Antibody Fv variants against a DsrE family protein

The target is a DsrE family protein from the Terrabacteria group: MAASEQSTLVVLTTGKEAFVRANAVLQMTLMVRKTGGMAVELLLLGPGVEILRSNQKNSAQFEQQLGELRRAGVRISVCEVSLANLGLTRDQMFDADVVKGGVEVGTRVGQGWNVLTF

The starting Fv, numbered sequentially along each chain, is: VH: QVQLVQSGAEVKKPGASVKVSCKASGYTISNYDIHWVRQAPGQGLEWMGYIYISGGYPKYNEKFRGKATMTSDTSASTAYMELSSLRSDDTAVYYCARKSYESRALDYWGQGTTVTVSS VL: DIVMTQSPSTLSASVGDRVTITCKASQDISAYLAWYQQKPGKAPKLLISQATTLQSGVPSRFSGSGSGTEFTLTISSLQPDDFATYFCQQYLDKPWTFGQGTKLEIK

Modelled complex:
Amino acid sequence: MAASEQSTLVVLTTGKEAFVRANAVLQMTLMVRKTGGMAVELLLLGPGVEILRSNQKNSAQFEQQLGELRRAGVRISVCEVSLANLGLTRDQMFDADVVKGGVEVGTRVGQGWNVLTF
Amino acid sequence: QVQLVQSGAEVKKPGASVKVSCKASGYTISNYDIHWVRQAPGQGLEWMGYIYISGGYPKYNEKFRGKATMTSDTSASTAYMELSSLRSDDTAVYYCARKSYESRALDYWGQGTTVTVSS
Amino acid sequence: DIVMTQSPSTLSASVGDRVTITCKASQDISAYLAWYQQKPGKAPKLLISQATTLQSGVPSRFSGSGSGTEFTLTISSLQPDDFATYFCQQYLDKPWTFGQGTKLEIK
């Protein structure tokens, strides 16, 4: 039986090299949560993990945007392999749940979530 | 069957350290977080942090930063939590628990390890 | 930190009663709410995850409801095995936080 709940996983793979796009996706994620009446989660994957870097030029803006998402009830996670590939350590990043990205996506697909990749 | 077995009770003096172990069996440990939760005598539950077993990525409740150190040994299927510079208010039962992939709640818990700090 | 507030702190009830325990979050936590049962000297046991999802092996007399900031745990017909302390917990944002607990006692 199809679930009546509507839930969305947003996978953001765009980092600071395309700041305007990353910013737009974060704002879209917030609006989907606020207007859609559904559970929304954000997974940072590949270059997208750079959103979490805490000592960069745009860190204050990203920290504010991530805070807005959390206050709206959006869970934020980050891919373990992507962190390792970029050499980003826990003392260099804002808080997020560290997950196996592929397992996270697969689990949400299996649960019937909408999965949007940017 | 999933099981988390913790090391035995410890009695320590102030200033000492203690290392609690949490051995997992019945599942592939590298796919799961292990969380640590404490319960002081007669008190509620307090989340201390977690470690992502395969990656060794600990994350601490800021209240316990510098007090607790969470590590893992994947080859031994074991997570550890070390408490340093023990004080009498560190007396509590310390639990390890597994995070479910599906629900992300803590679905299996160890039996708890009582740490008593007394002079 | 997200503060979780349970009510009541203590509840006396008889076998067969319908019992309701409430939990309020200080901010919107969507459905990232779990309920645990703890008996004296034992580890907590997961009853409900994602506010409403019954954990495998938990009797169907337990149910959960709510989203956002207000949640309830209901036991439809209280059994002797249900006398315990119940905790809610949010797992949206770190640090994860528990309610203070509700002790369910036999009248």

Every structure and every effect on binding described here comes from computation, not experiment.

The first mutant combines light D28->F, Y32->A and L92->S, and it ranks lower than the start. The original side chains supply, respectively, a salt bridge to target R33, a hydrogen bond to target E41 with packing on E41 and R75, and packing on target G73. The mutant cannot be placed reliably, and no single replacement can be blamed.

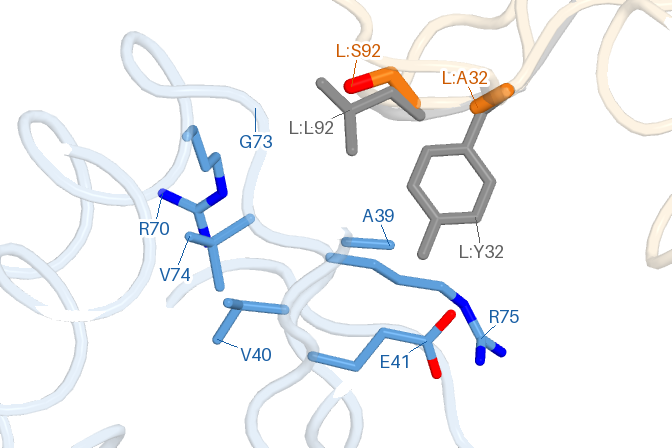
Light L92->S and Y32->A are overlaid on the starting pose near target E41, G73 and R75, with old side chains gray, new ones orange and target residues blue. Throughout, dashed lines are the polar contacts of just the one model drawn; some don't hold up in repeat predictions, and the text doesn't count them.

Light Y32->F alone is a far better predicted binder and becomes the baseline. Without its hydroxyl, the ring gives up the hydrogen bond to target E41 and rests on G73. The pose shifts: heavy Y50 gains target R90, while the salt bridges to target R33 and E104 open. Perhaps the hydroxyl holds the Fv in a less favorable position.

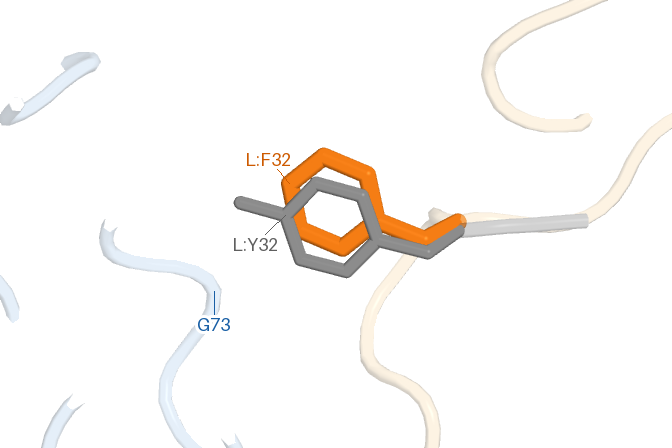
Light Y32->F is shown by target G73, with the old binder overlaid on the new pose.

Heavy K59->T ranks far lower. The lysine lies against target R90, and with threonine no dependable pose emerges. A shorter side chain may lose that packing, though this hardly explains so large a drop.

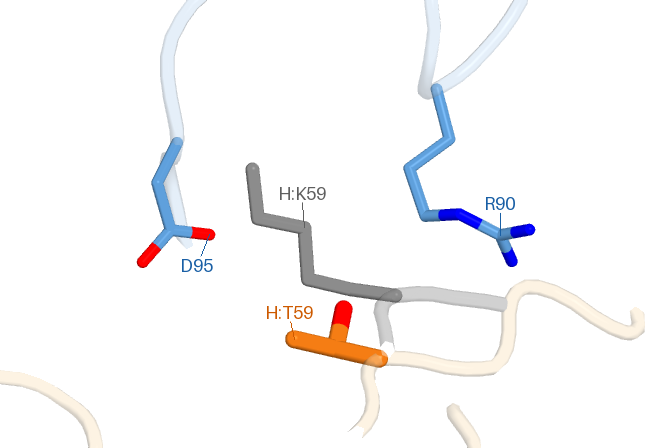
Heavy K59->T is shown with target R90 and D95.

Heavy Y57->D, K59->Q and Y101->H together underperform badly in silico. In the baseline, heavy Y57 covers target L83, R90 and V98, heavy K59 also leans on R90, and heavy Y101 hydrogen-bonds to target E104 and touches T107. The mutant's placement is uncertain, but aspartate seems a poor match for a partly hydrophobic patch.

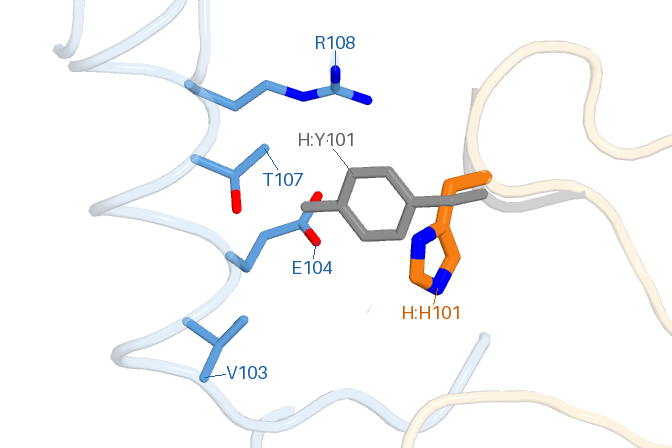
Heavy Y101->H is overlaid on the baseline pose near target V103, E104, T107 and R108.

Heavy Y57->W with P58->I gives a poorer predicted binder. The indole extends the tyrosine's packing to target T89 and M93, but the position loses its backbone hydrogen bond to R90. Heavy residue 58 only grazes that arginine in either form. Removing proline may alter the loop, although the two effects cannot be separated.

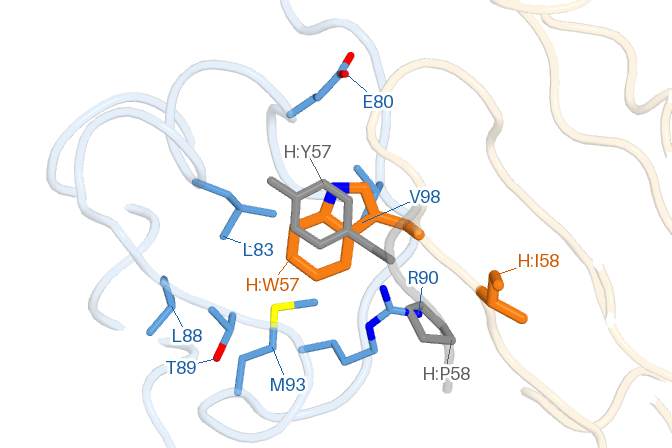
Heavy Y57->W and P58->I are shown with target L83, T89, R90, M93 and V98.

Pairing heavy Y57->W with light F32->Y is also expected to hurt. The restored hydroxyl finds target E41 again, and the tryptophan merely brushes target R90, leaving L83 and V98. The reversion plausibly contributes, given the earlier direct comparison of tyrosine and phenylalanine.

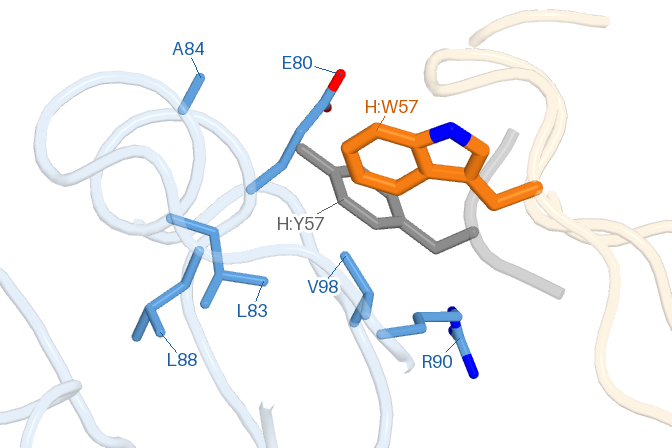
Heavy Y57->W is shown with target L83, R90 and V98.

Heavy Y52->R is a far poorer predicted binder. The tyrosine hydrogen-bonds to target E80 while lying across E80, V98 and V99, and the mutant has no convincing pose. Arginine could complement the glutamate's charge, but probably cannot replace a ring against two valines.

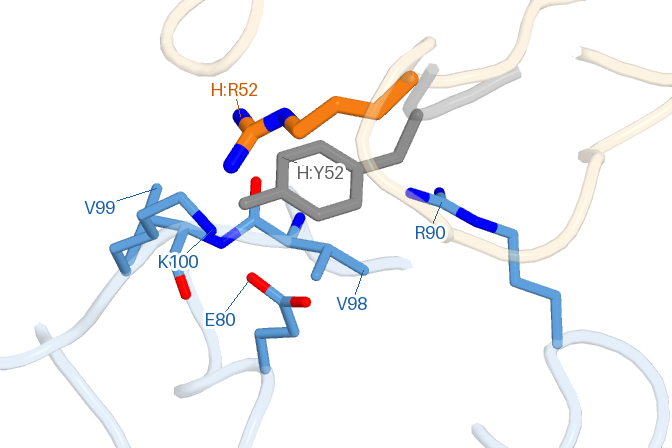
Heavy Y52->R is overlaid on the baseline pose near target E80, V98 and V99.

The mutant with heavy Y101->K, heavy R104->E and light L92->Q ranks far lower. The replaced residues pack against target T107, R75 and R70, respectively, and their successors cannot be located with confidence. Glutamate might relieve the repulsion between heavy R104 and target R75, but any such benefit appears outweighed in this combination.

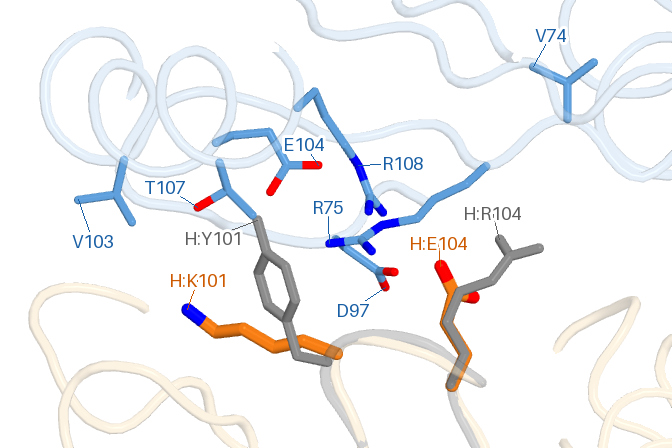
Heavy Y101->K and R104->E are overlaid on the baseline pose near target R75, E104 and T107.

Heavy G55->I, Y57->W and K59->T together outperform the baseline in silico, and all three are carried forward. Isoleucine packs against target E80, which glycine scarcely reaches. Tryptophan adds target M93 to the L83, R90 and V98 patch, and threonine trades lysine's packing on R90 for a hydrogen bond. In the shifted pose, the heavy P58 backbone also bonds to that arginine. Since this threonine fares so badly alone, its effect seems to depend on its neighbors.

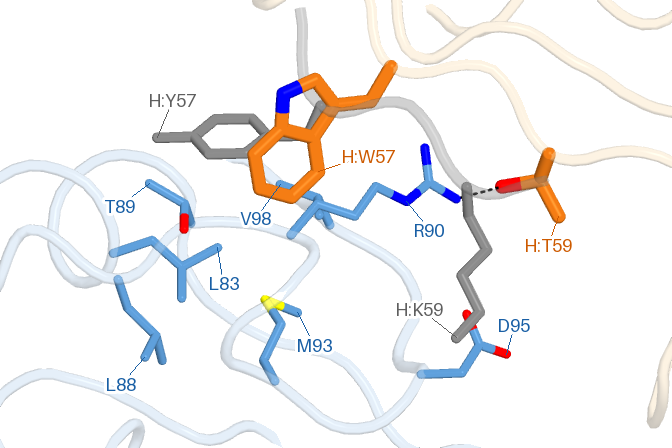
Heavy Y57->W and K59->T are shown with target L83, R90, M93 and V98.

Heavy Y52->R, Y101->W and R104->N are expected to hurt considerably. The new arginine forms a salt bridge with target E80 but loses the tyrosine's packing on E80 and V99. Tryptophan keeps the contact with target V103 without the backbone bond to R108. Asparagine hydrogen-bonds to target R75, yet forfeits the salt bridges to E41 and E104. Those losses probably exceed the gains.

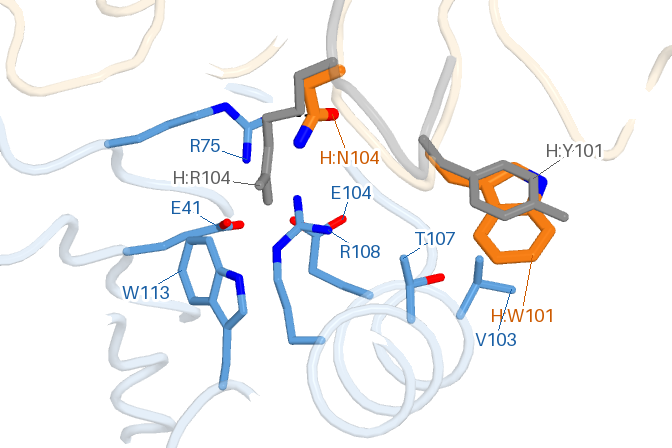
Heavy R104->N and Y101->W are shown with target E41, R75, V103 and E104.

Light Q50->I ranks about level with the baseline and is not kept. Glutamine only skims target W113 and isoleucine makes no consistent contact, which fits a peripheral position.

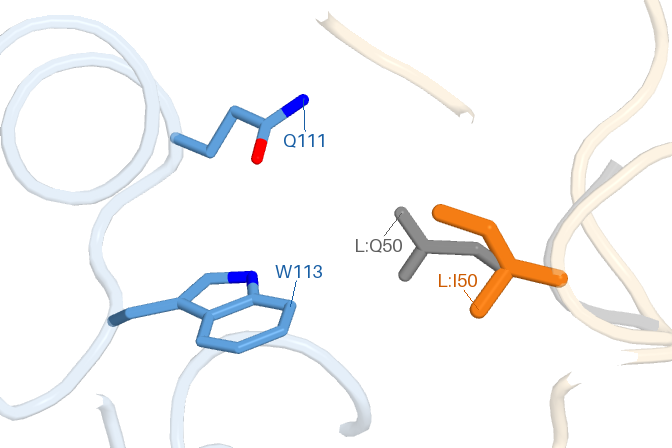
Light Q50->I is shown with target Q111 and W113.

Heavy S30->D with light F32->L underperforms in silico. Aspartate, like serine, hardly reaches target K100. Light F32 lies against target E41 and R75 in the current baseline, whereas leucine finds no stable partner, so the missing ring is the likelier cause.

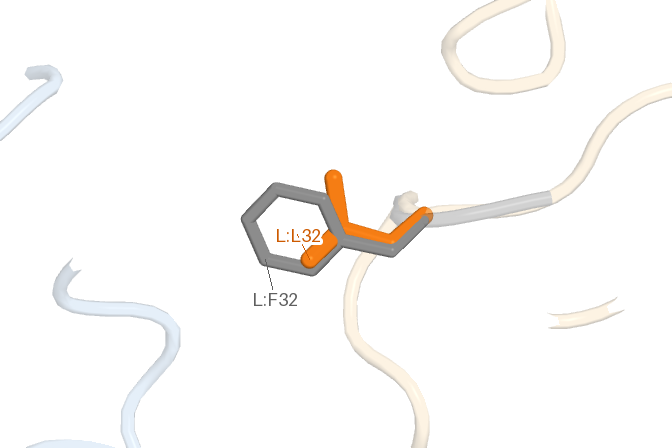
Light F32->L is shown with the old binder overlaid on the new pose and no target residue close enough to draw.

Light Q50->S with Y91->D ranks higher and becomes the baseline. Serine has no lasting target contact, while aspartate turns a backbone hydrogen bond to target R75 into a salt bridge. Heavy K99 no longer sits close to that arginine and pairs with target D97, which light K94 releases. Better charge matching is a reasonable explanation, though the aspartate is never tested alone.

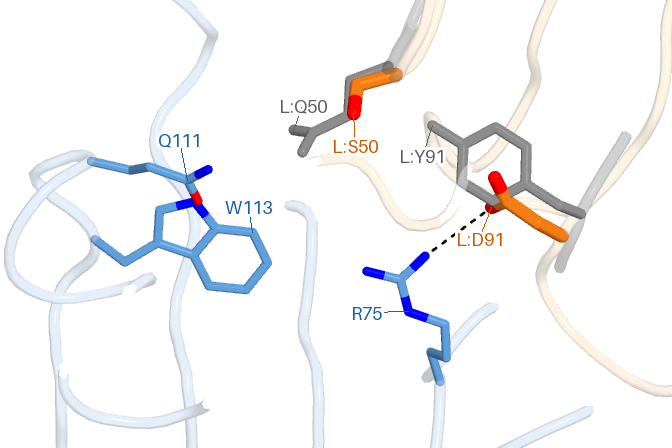
Light Y91->D and Q50->S are shown with target R75, Q111 and W113.

Heavy Y52->L with light D28->Y is a poorer predicted binder. Leucine still touches target E80 and V98, but loses V99 and the hydrogen bond to E80. Light Y28 exchanges the salt bridge to target R33 for a hydrogen bond and packing. Heavy S54 and I55 also lose contacts with target K100 and E80, respectively. Either replacement could be responsible.

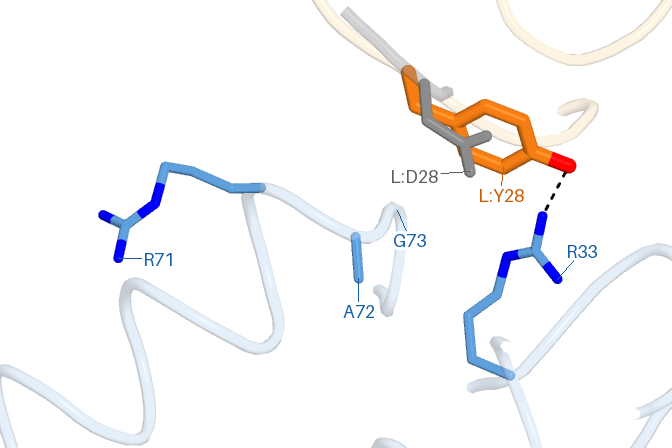
Light D28->Y is shown with target R33 and A72.

The best design overall carries heavy G55->I, Y57->W and K59->T with light Y32->F, Q50->S and Y91->D. It ranks far above the start, with a confidently modelled interface: VH: QVQLVQSGAEVKKPGASVKVSCKASGYTISNYDIHWVRQAPGQGLEWMGYIYISIGWPTYNEKFRGKATMTSDTSASTAYMELSSLRSDDTAVYYCARKSYESRALDYWGQGTTVTVSS VL: DIVMTQSPSTLSASVGDRVTITCKASQDISAFLAWYQQKPGKAPKLLISSATTLQSGVPSRFSGSGSGTEFTLTISSLQPDDFATYFCQQDLDKPWTFGQGTKLEIK

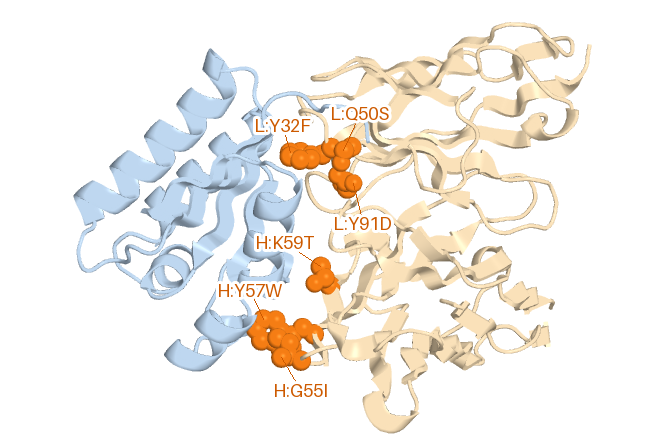
The final complex has the target in pale blue, the binder in pale orange and side chains that differ from the start as orange spheres.

Against this target, the predictions favor aromatic packing surrounded by matched charges. On the heavy chain, that means tyrosine at 52 against target E80, V98 and V99, and a large ring at 57 over target L83, R90 and M93, with tryptophan favored in the company of heavy I55 and T59. Heavy Y101 covers target V103, while basic heavy K99 and R104 between them engage target D97, E41 and E104. On the light chain, the preference is for phenylalanine at 32, aspartate at 91 and leucine at 92 around target R75, with an acid at light 28 facing target R33.

The predictions argue against a hydroxyl on the light 32 ring, arginine at heavy 52, and threonine at heavy 59 on its own. Mutants that remove the rings at heavy 52, heavy 57 or light 32, or replace heavy Y101 and R104 together, also rank lower, although most of that evidence comes from combined replacements.